The target is the chaperone modulatory protein CbpM from Amorphus.

Target sequence: MSYTEDQVVATVETLSVERLRRWVAEGWIIPATGEAVLTFTEIDVARVRLVCHLTDELDVGEEAVPVILSLLDQVHGLRGELKRLAGAIERQPETVRDAIRRELEPDRTG

Starting minibinder sequence: MSFYEMVDDLMYLIVLLIALILLILYLRKNKNGGISEETLRRMRRVFKSMKAFVMPDDEELWRDSQRRYRR

Folding the sequences together gives this model.
């Protein structure tokens, strides 16, 4: 589902169009591209809501917001990498998975 | 316990740790000192927002965010 600027502002209680446009210009929010009008997805709404909470609820200074966002982006990316690895392991034959399990168990012979 | 479950448990703990760091920083900044019901509500909203971004339920949203925010 995609949102326009006005729809994002209507969805997030403390947000204004001015704030959203400023955050897009600063690179804190990256809209979906390839369209003449800026569009956003549910992930962008979640990120916008997070920035609102950091600044309005916790009074986090503007200099710290990009650091927090960068950290969360790294955690987000790490989740993706680990999920891909898990999928690759699940596709292996049972003999391979058993060998891996044996290597990770504390009571190994060998 | 499956490897998929271990990954999500780990991510949840990391997000919770970040939320705790933010709480500590907020309490140092706020001289009232104590943890009030309102402070807990604020932290819950922040934690939920962080979790929603890091661990979206929809795989399509997950792929979309990976393209745009992972640099």
């Amino acid at each position: 589902m995609s949102y326009t600027e006005d729809q994002v502002v209507a969805t997030v209680e403390t947000l204004s169009v001015e704030r959203l446009r400023r955050w897009v210009a600063e690179g804190w929010i990256i809209p979906a591209t390839g369209e003449a009008v800026l569009t956003f997805t549910e992930i962008d709404v979640a990120r916008v809501r997070l920035v609102c909470h950091l600044t309005d609820e916790l009074d986090v200074g503007e200099e710290a917001v990009p650091v927090i966002l960068s950290l969360l982006d790294q955690v987000h990316g790490l989740r993706g990498e680990l999920k891909r690895l898990a999928g690759a392991i699940e596709r292996q034959p049972e003999t391979v998975r058993d060998a891996i399990r044996r290597e990770l168990e504390p009571d190994r012979t060998g | 316990m499956s490897f998929y479950e271990m990954v999500d448990d780990l991510m949840y703990l990391i997000v919770l740790l970040i939320a705790l760091i933010l709480l500590i920083l907020y309490l140092r900044k706020n001289k009232n000192g104590g943890i009030s019901e309102e402070t807990l509500r604020r932290m819950r909203r922040v934690f939920k927002s962080m979790k929603a971004f890091v661990m979206p339920d929809d795989e399509e949203l997950w792929r979309d965010s990976q393209r745009r925010y992972r640099r």

All structures and outcomes described here were predicted computationally, and none was measured in an experiment.

Predicted engagement of the target intensified with R45K. On the binder's second helix, Arg45 had formed a salt bridge with target Glu57 and a backbone hydrogen bond to target His53. Lysine preserved these and also lay against both residues, suggesting that its slimmer chain fitted better, although binder Arg42 lost its own salt bridge to Glu57. This variant became the template.

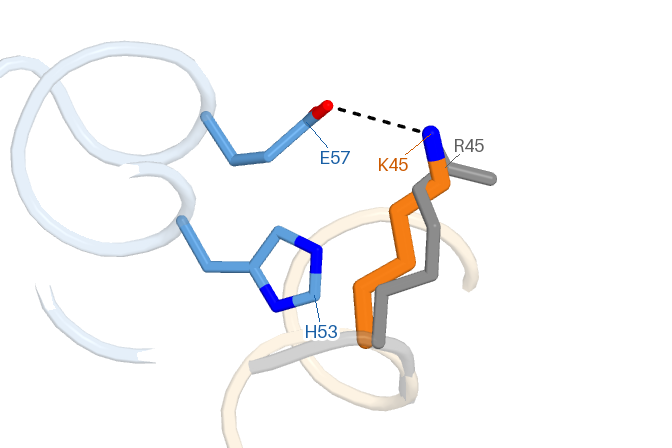
R45K beside target His53 and Glu57, with the old side chain in gray, the new one in orange and target residues in blue. Each close-up shows one of several predicted models, with close polar atoms joined by dashes; the text counts only contacts that most of the models share.

In the D8K variant, modelled recognition of the target was poorer than in the template. Asp8, on the first helix, had paired with target Arg79 and Lys83, whereas lysine found no steady partner. Putting a positive charge beside these basic residues was the likely problem, and a new salt bridge from binder Glu59 to Lys83 did not make up for it.

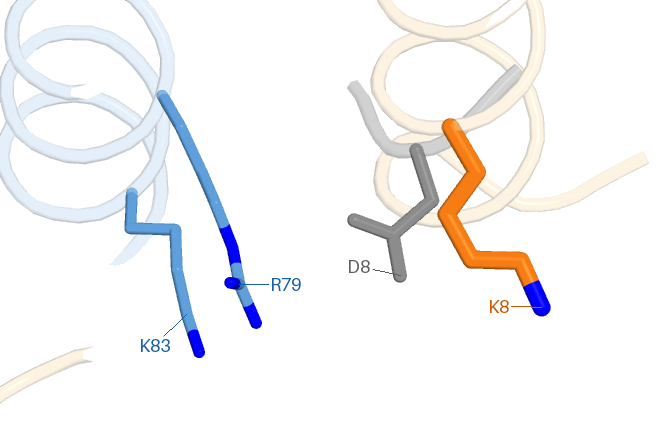
D8K with target Arg79 and Lys83.

V15L was flagged as probably indistinguishable from the template in binding. Val15, in the first helix, had no steady target contact, and the longer leucine only grazed target Leu72, apparently too lightly to matter. The mutation was not kept at this stage.

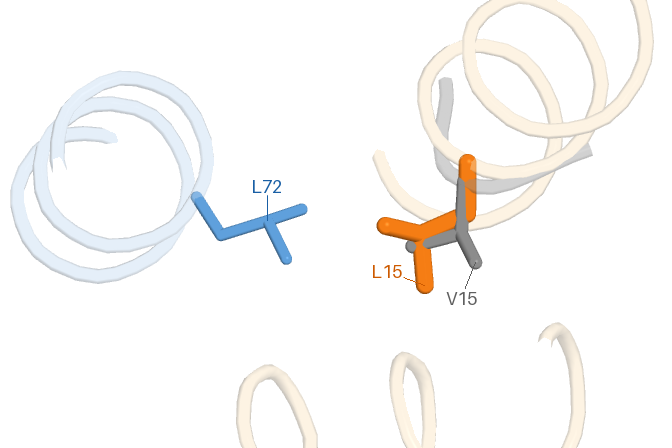
V15L with target Leu72.

According to the structural model, L23N/Q66S decreased binding. On the third helix, Gln66 had hydrogen-bonded to target His76, which the shorter serine scarcely reached. Leu23, on the first helix, had made no steady target contact, and asparagine only brushed target Leu58, but binder Leu22 and Met43 lost their hold on that leucine. Either the missing hydrogen bonds or the disturbed hydrophobic packing could have been responsible.

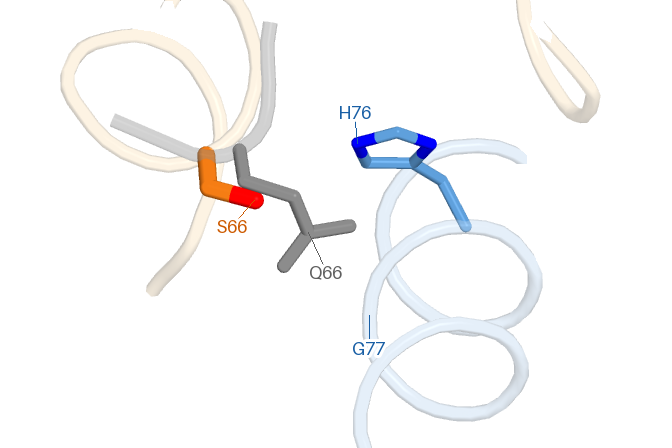
Q66S with target His76 and Gly77.

Given S49G/R68L, the variant was expected to fall short of the template in binding. Ser49, in the second helix, had rested against target Leu50 and hydrogen-bonded to His53; glycine retained only a faint touch on Leu50. Arg68, in the third helix, had hydrogen-bonded to target Thr41 and the Ile30 backbone and formed a salt bridge with Asp44. Leucine, unable to make such polar bonds, merely leaned on Ile30. Both mutations removed interactions, so the loss could not be assigned to either.

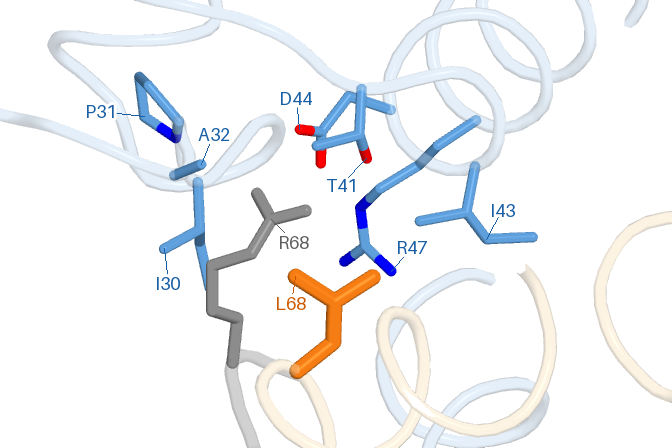
R68L with target Ile30, Pro31, Ala32, Thr41, Ile43, Asp44 and Arg47.

Computed engagement persisted essentially unchanged with V54I/Q66Y, and the template stayed as it was. At the end of the second helix, isoleucine kept valine's contacts with target Leu72 and Val75 and lay against His76, though without the backbone hydrogen bond. Tyr66 traded glutamine's hydrogen bonds to His76 for packing against target His76 and Gly77. The added surface may have offset the lost polar bonds.

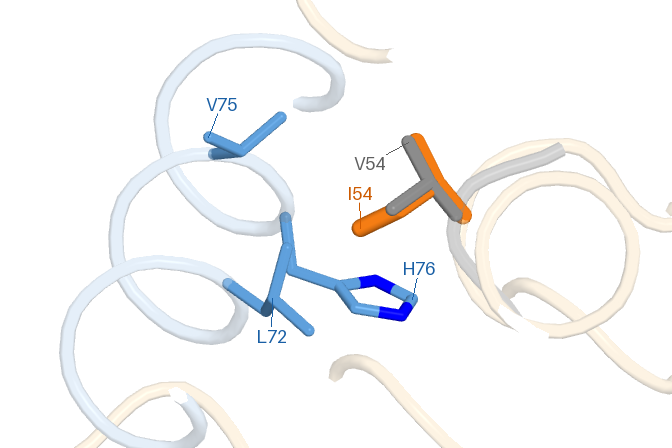
V54I with target Leu72, Val75 and His76.

In the V15L/R68K variant, predicted recognition improved over the template. Leu15 again only grazed target Leu72. Lys68 gave up arginine's contacts with target Pro31, Ala32 and Thr41, but kept the Asp44 salt bridge and the hydrogen bond to the Ile30 backbone, and settled against Ile30 itself. Because V15L alone had made little difference, the lysine was the likelier source of the gain, perhaps by fitting more closely while retaining the charge. Both mutations entered the template.

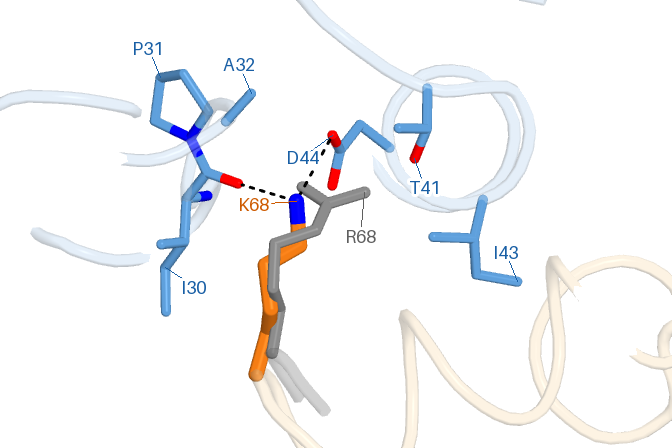
R68K with target Ile30, Pro31, Ala32, Thr41, Ile43 and Asp44.

Y26G/A52L was flagged as a probably far looser binder than the template. Tyr26, in the first helix, had covered part of target Leu58, and glycine left no steady contact there. In the second helix, Leu52 hardly touched target Ile43, much like the alanine before it. Losing an aromatic ring and placing a flexible glycine in a helix offered a plausible explanation, though the bulkier Leu52 could also have contributed.

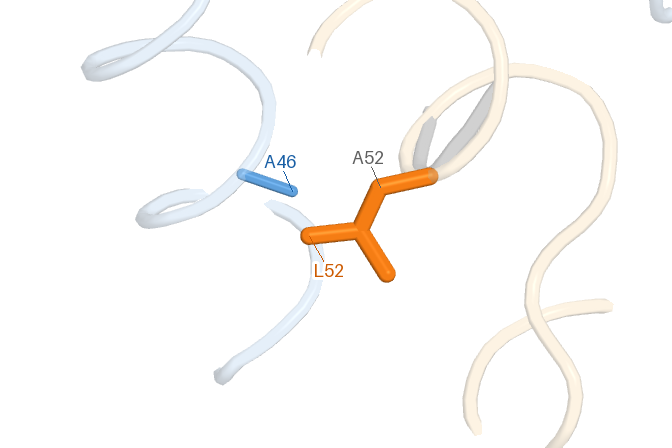
A52L with target Ala46.

According to the structural model, V46E sharply decreased binding. Val46, in the middle of the second helix, had sat against target His53 and Leu58. Glutamate reached these and Leu54 as well, but formed no salt bridge, and binder Lys45 and Ser49 each lost an interaction with His53. Pushing a carboxylate among leucines probably cost much more than the extra contact returned.

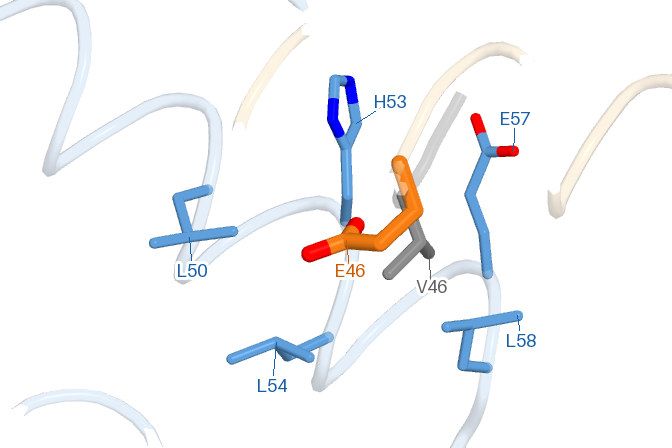
V46E with target Leu50, His53, Leu54, Glu57 and Leu58.

Given F3A, the variant was expected to bind about as well as the template, and it was not adopted. Phe3, at the start of the first helix, had spread over target Ala86, Ile89 and Glu90, while alanine reached only Ala86. The ring's additional contacts at this end of the interface seemed to contribute little.

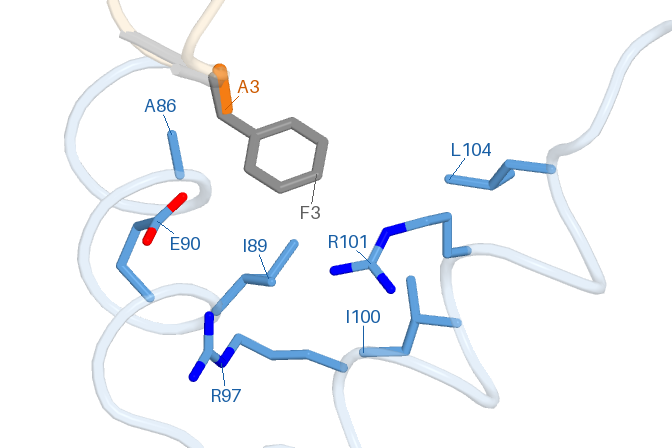
F3A with target Ala86, Ile89, Glu90, Arg97, Ile100, Arg101 and Leu104.

Predicted engagement strengthened with Y4H/M11V, and the pair joined the template. Both mutations shortened side chains on the first helix. Tyr4 had lain across target Lys83, Ala86, Gly87 and Glu90, whereas histidine met only Ala86. Met11 had touched target Leu78 and Arg79, and valine kept only Arg79. These reduced contacts did not explain the gain, and neither mutation was tested alone.

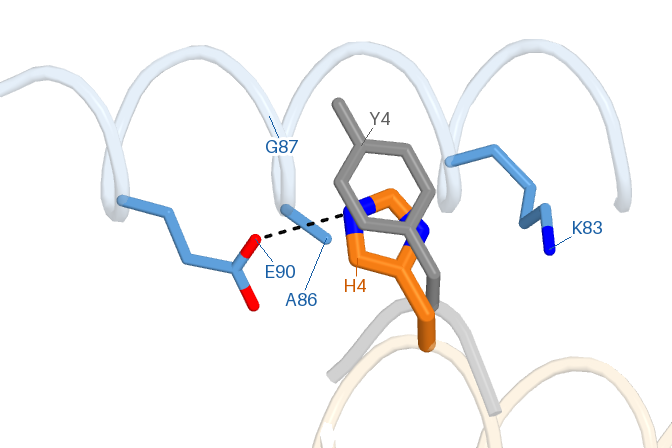
Y4H with target Lys83, Ala86, Gly87 and Glu90.

In the K45R/K68F variant, modelled recognition was far poorer than in the template. The restored Arg45 kept the salt bridge to target Glu57 but no longer lay against it. Phe68 contacted target Ile30, Arg47 and Asp73, but could not reproduce lysine's bonds to Asp44 and the Ile30 backbone. Binder Arg67 took those over, while Tyr69 lost its own hydrogen bond to Ile30. Arginine had already fared worse than lysine at position 45, so the reversion probably shared the cost with this rearrangement.

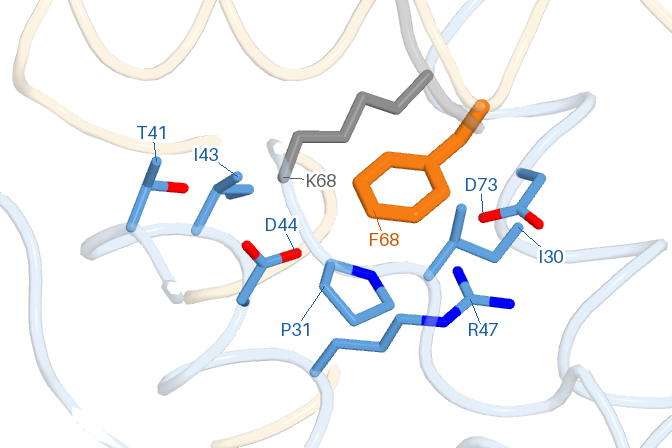
K68F with target Ile30, Pro31, Thr41, Ile43, Asp44, Arg47 and Asp73.

N32G was flagged as probably binding much like the template, which was retained. The position lay in the loop between the first two helices, and neither asparagine nor glycine made steady contact with the target, consistent with the lack of effect.

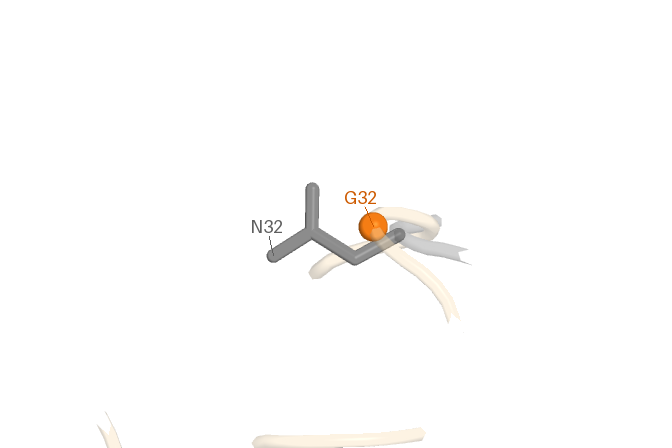
N32G, with no target residue close enough to be drawn.

According to the structural model, L23N/W62D weakened binding. Trp62, on the third helix, had rested on target His76 and Gly80. Aspartate hydrogen-bonded to His76 and gained a salt bridge with target Arg79, but lacked the ring's broad surface. Asn23 again just brushed target Leu58, and binder Met43 again lost contact with it. The new charge pair was not enough, though the cost could have come from either mutation.

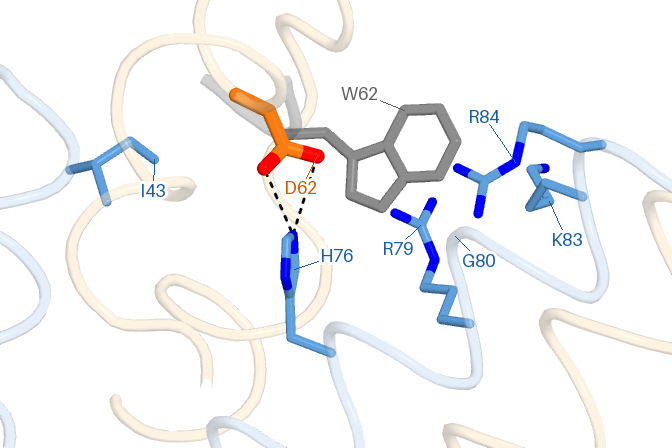
W62D with target Ile43, His76, Arg79, Gly80, Lys83 and Arg84.

Given K31L, the variant was expected to roughly equal the template in binding, and it was set aside. Neither side chain at this position in the same binder loop engaged the target, so exchanging a charge for a hydrophobic group apparently mattered little.

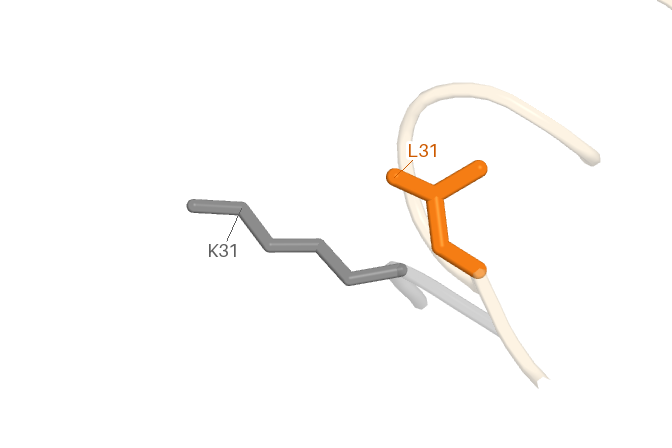
K31L, with no target residue near enough to be shown.

Computed engagement waned greatly with L23N/L25R. Neither first-helix leucine had made steady target contact, and their replacements made only glancing ones, Asn23 with target Leu58 and Arg25 with Val60 and Gly61. Binder Leu22 and Met43, however, came away from Leu58. Every variant carrying L23N had lost the Met43 contact and fared worse, suggesting that Leu23 helped hold the binder's helices in position, although it was never mutated alone.

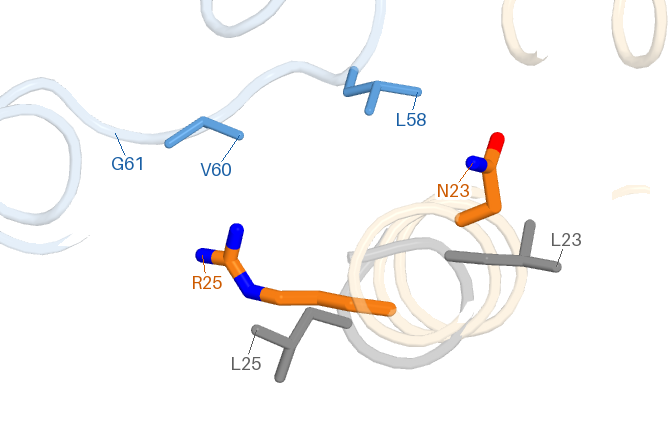
L25R and L23N with target Leu58, Val60 and Gly61.

In the V54G/K68E variant, predicted recognition fell far below that of the template. Gly54 kept the backbone hydrogen bond to target His76 but lost valine's packing against Leu72, Val75 and His76. Glu68 made no steady contact, and probably faced repulsion from target Asp44, lysine's former partner. Hydrophobic contact and charge pairing were lost together, so their separate costs remained unknown.

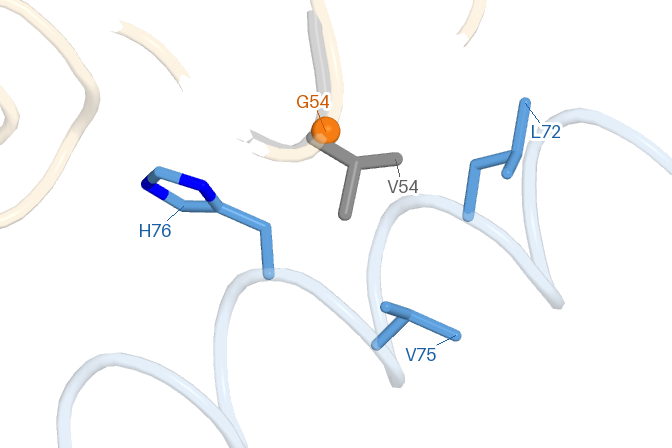
V54G with target Leu72, Val75 and His76.

L15E was flagged as probably binding more loosely than the template. Glutamate lost leucine's light touch on target Leu72, and binder Phe53 came off target Leu50. Since valine had served about equally well without a steady contact, the penalty more likely came from introducing a charge near a hydrophobic surface.

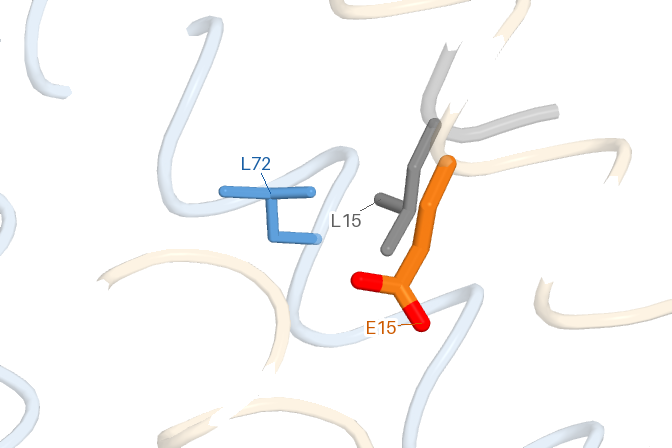
L15E with target Leu72.

The best design was therefore the template carrying Y4H/M11V/V15L/R45K/R68K. It had a confidently modelled interface and was predicted to bind far better than the starting design.

Final sequence: MSFHEMVDDLVYLILLLIALILLILYLRKNKNGGISEETLRRMRKVFKSMKAFVMPDDEELWRDSQRKYRR

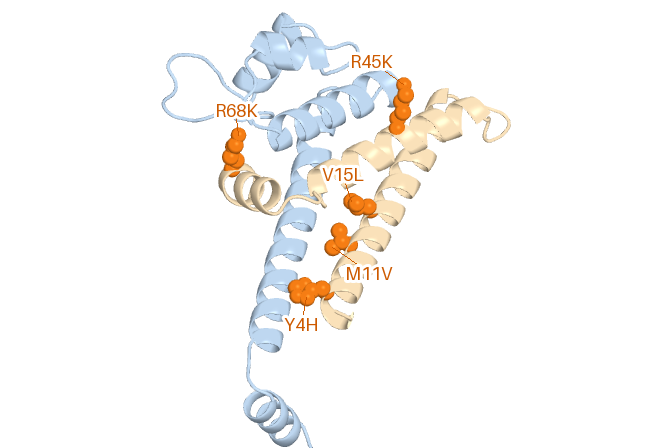
The final complex, with the target in pale blue, the binder in pale orange and the side chains that differ from the start as orange spheres.

Overall, the predictions favored hydrophobic cover for the target's nonpolar surface, with complementary charges around it. Binder Leu22, Tyr26, Met43 and Val46 surrounded target Leu58, while Ile14, Ile18, Met50, Phe53 and Val54 covered target Leu50, Leu71, Leu72 and Val75. Binder Ser49 hydrogen-bonded to target His53, Trp62 rested on His76, and Tyr69 bonded to Asp44 and the Ile30 backbone. The preferred charges were aspartate at binder position 8, facing target Arg79 and Lys83, and lysine at 45 and probably 68, facing Glu57 and Asp44. Smaller residues were tolerated at position 3 and, together, at 4 and 11, and loop positions 31 and 32 accepted the changes tried.

The predictions disfavored a positive charge at binder position 8 and glutamate at 15 or, especially, 46. With less certainty, because these mutations came in pairs, they also argued against glycine at 26, 49 or 54, polar replacements for Leu23, Leu25 or Trp62, and removal of the positive charge at 68.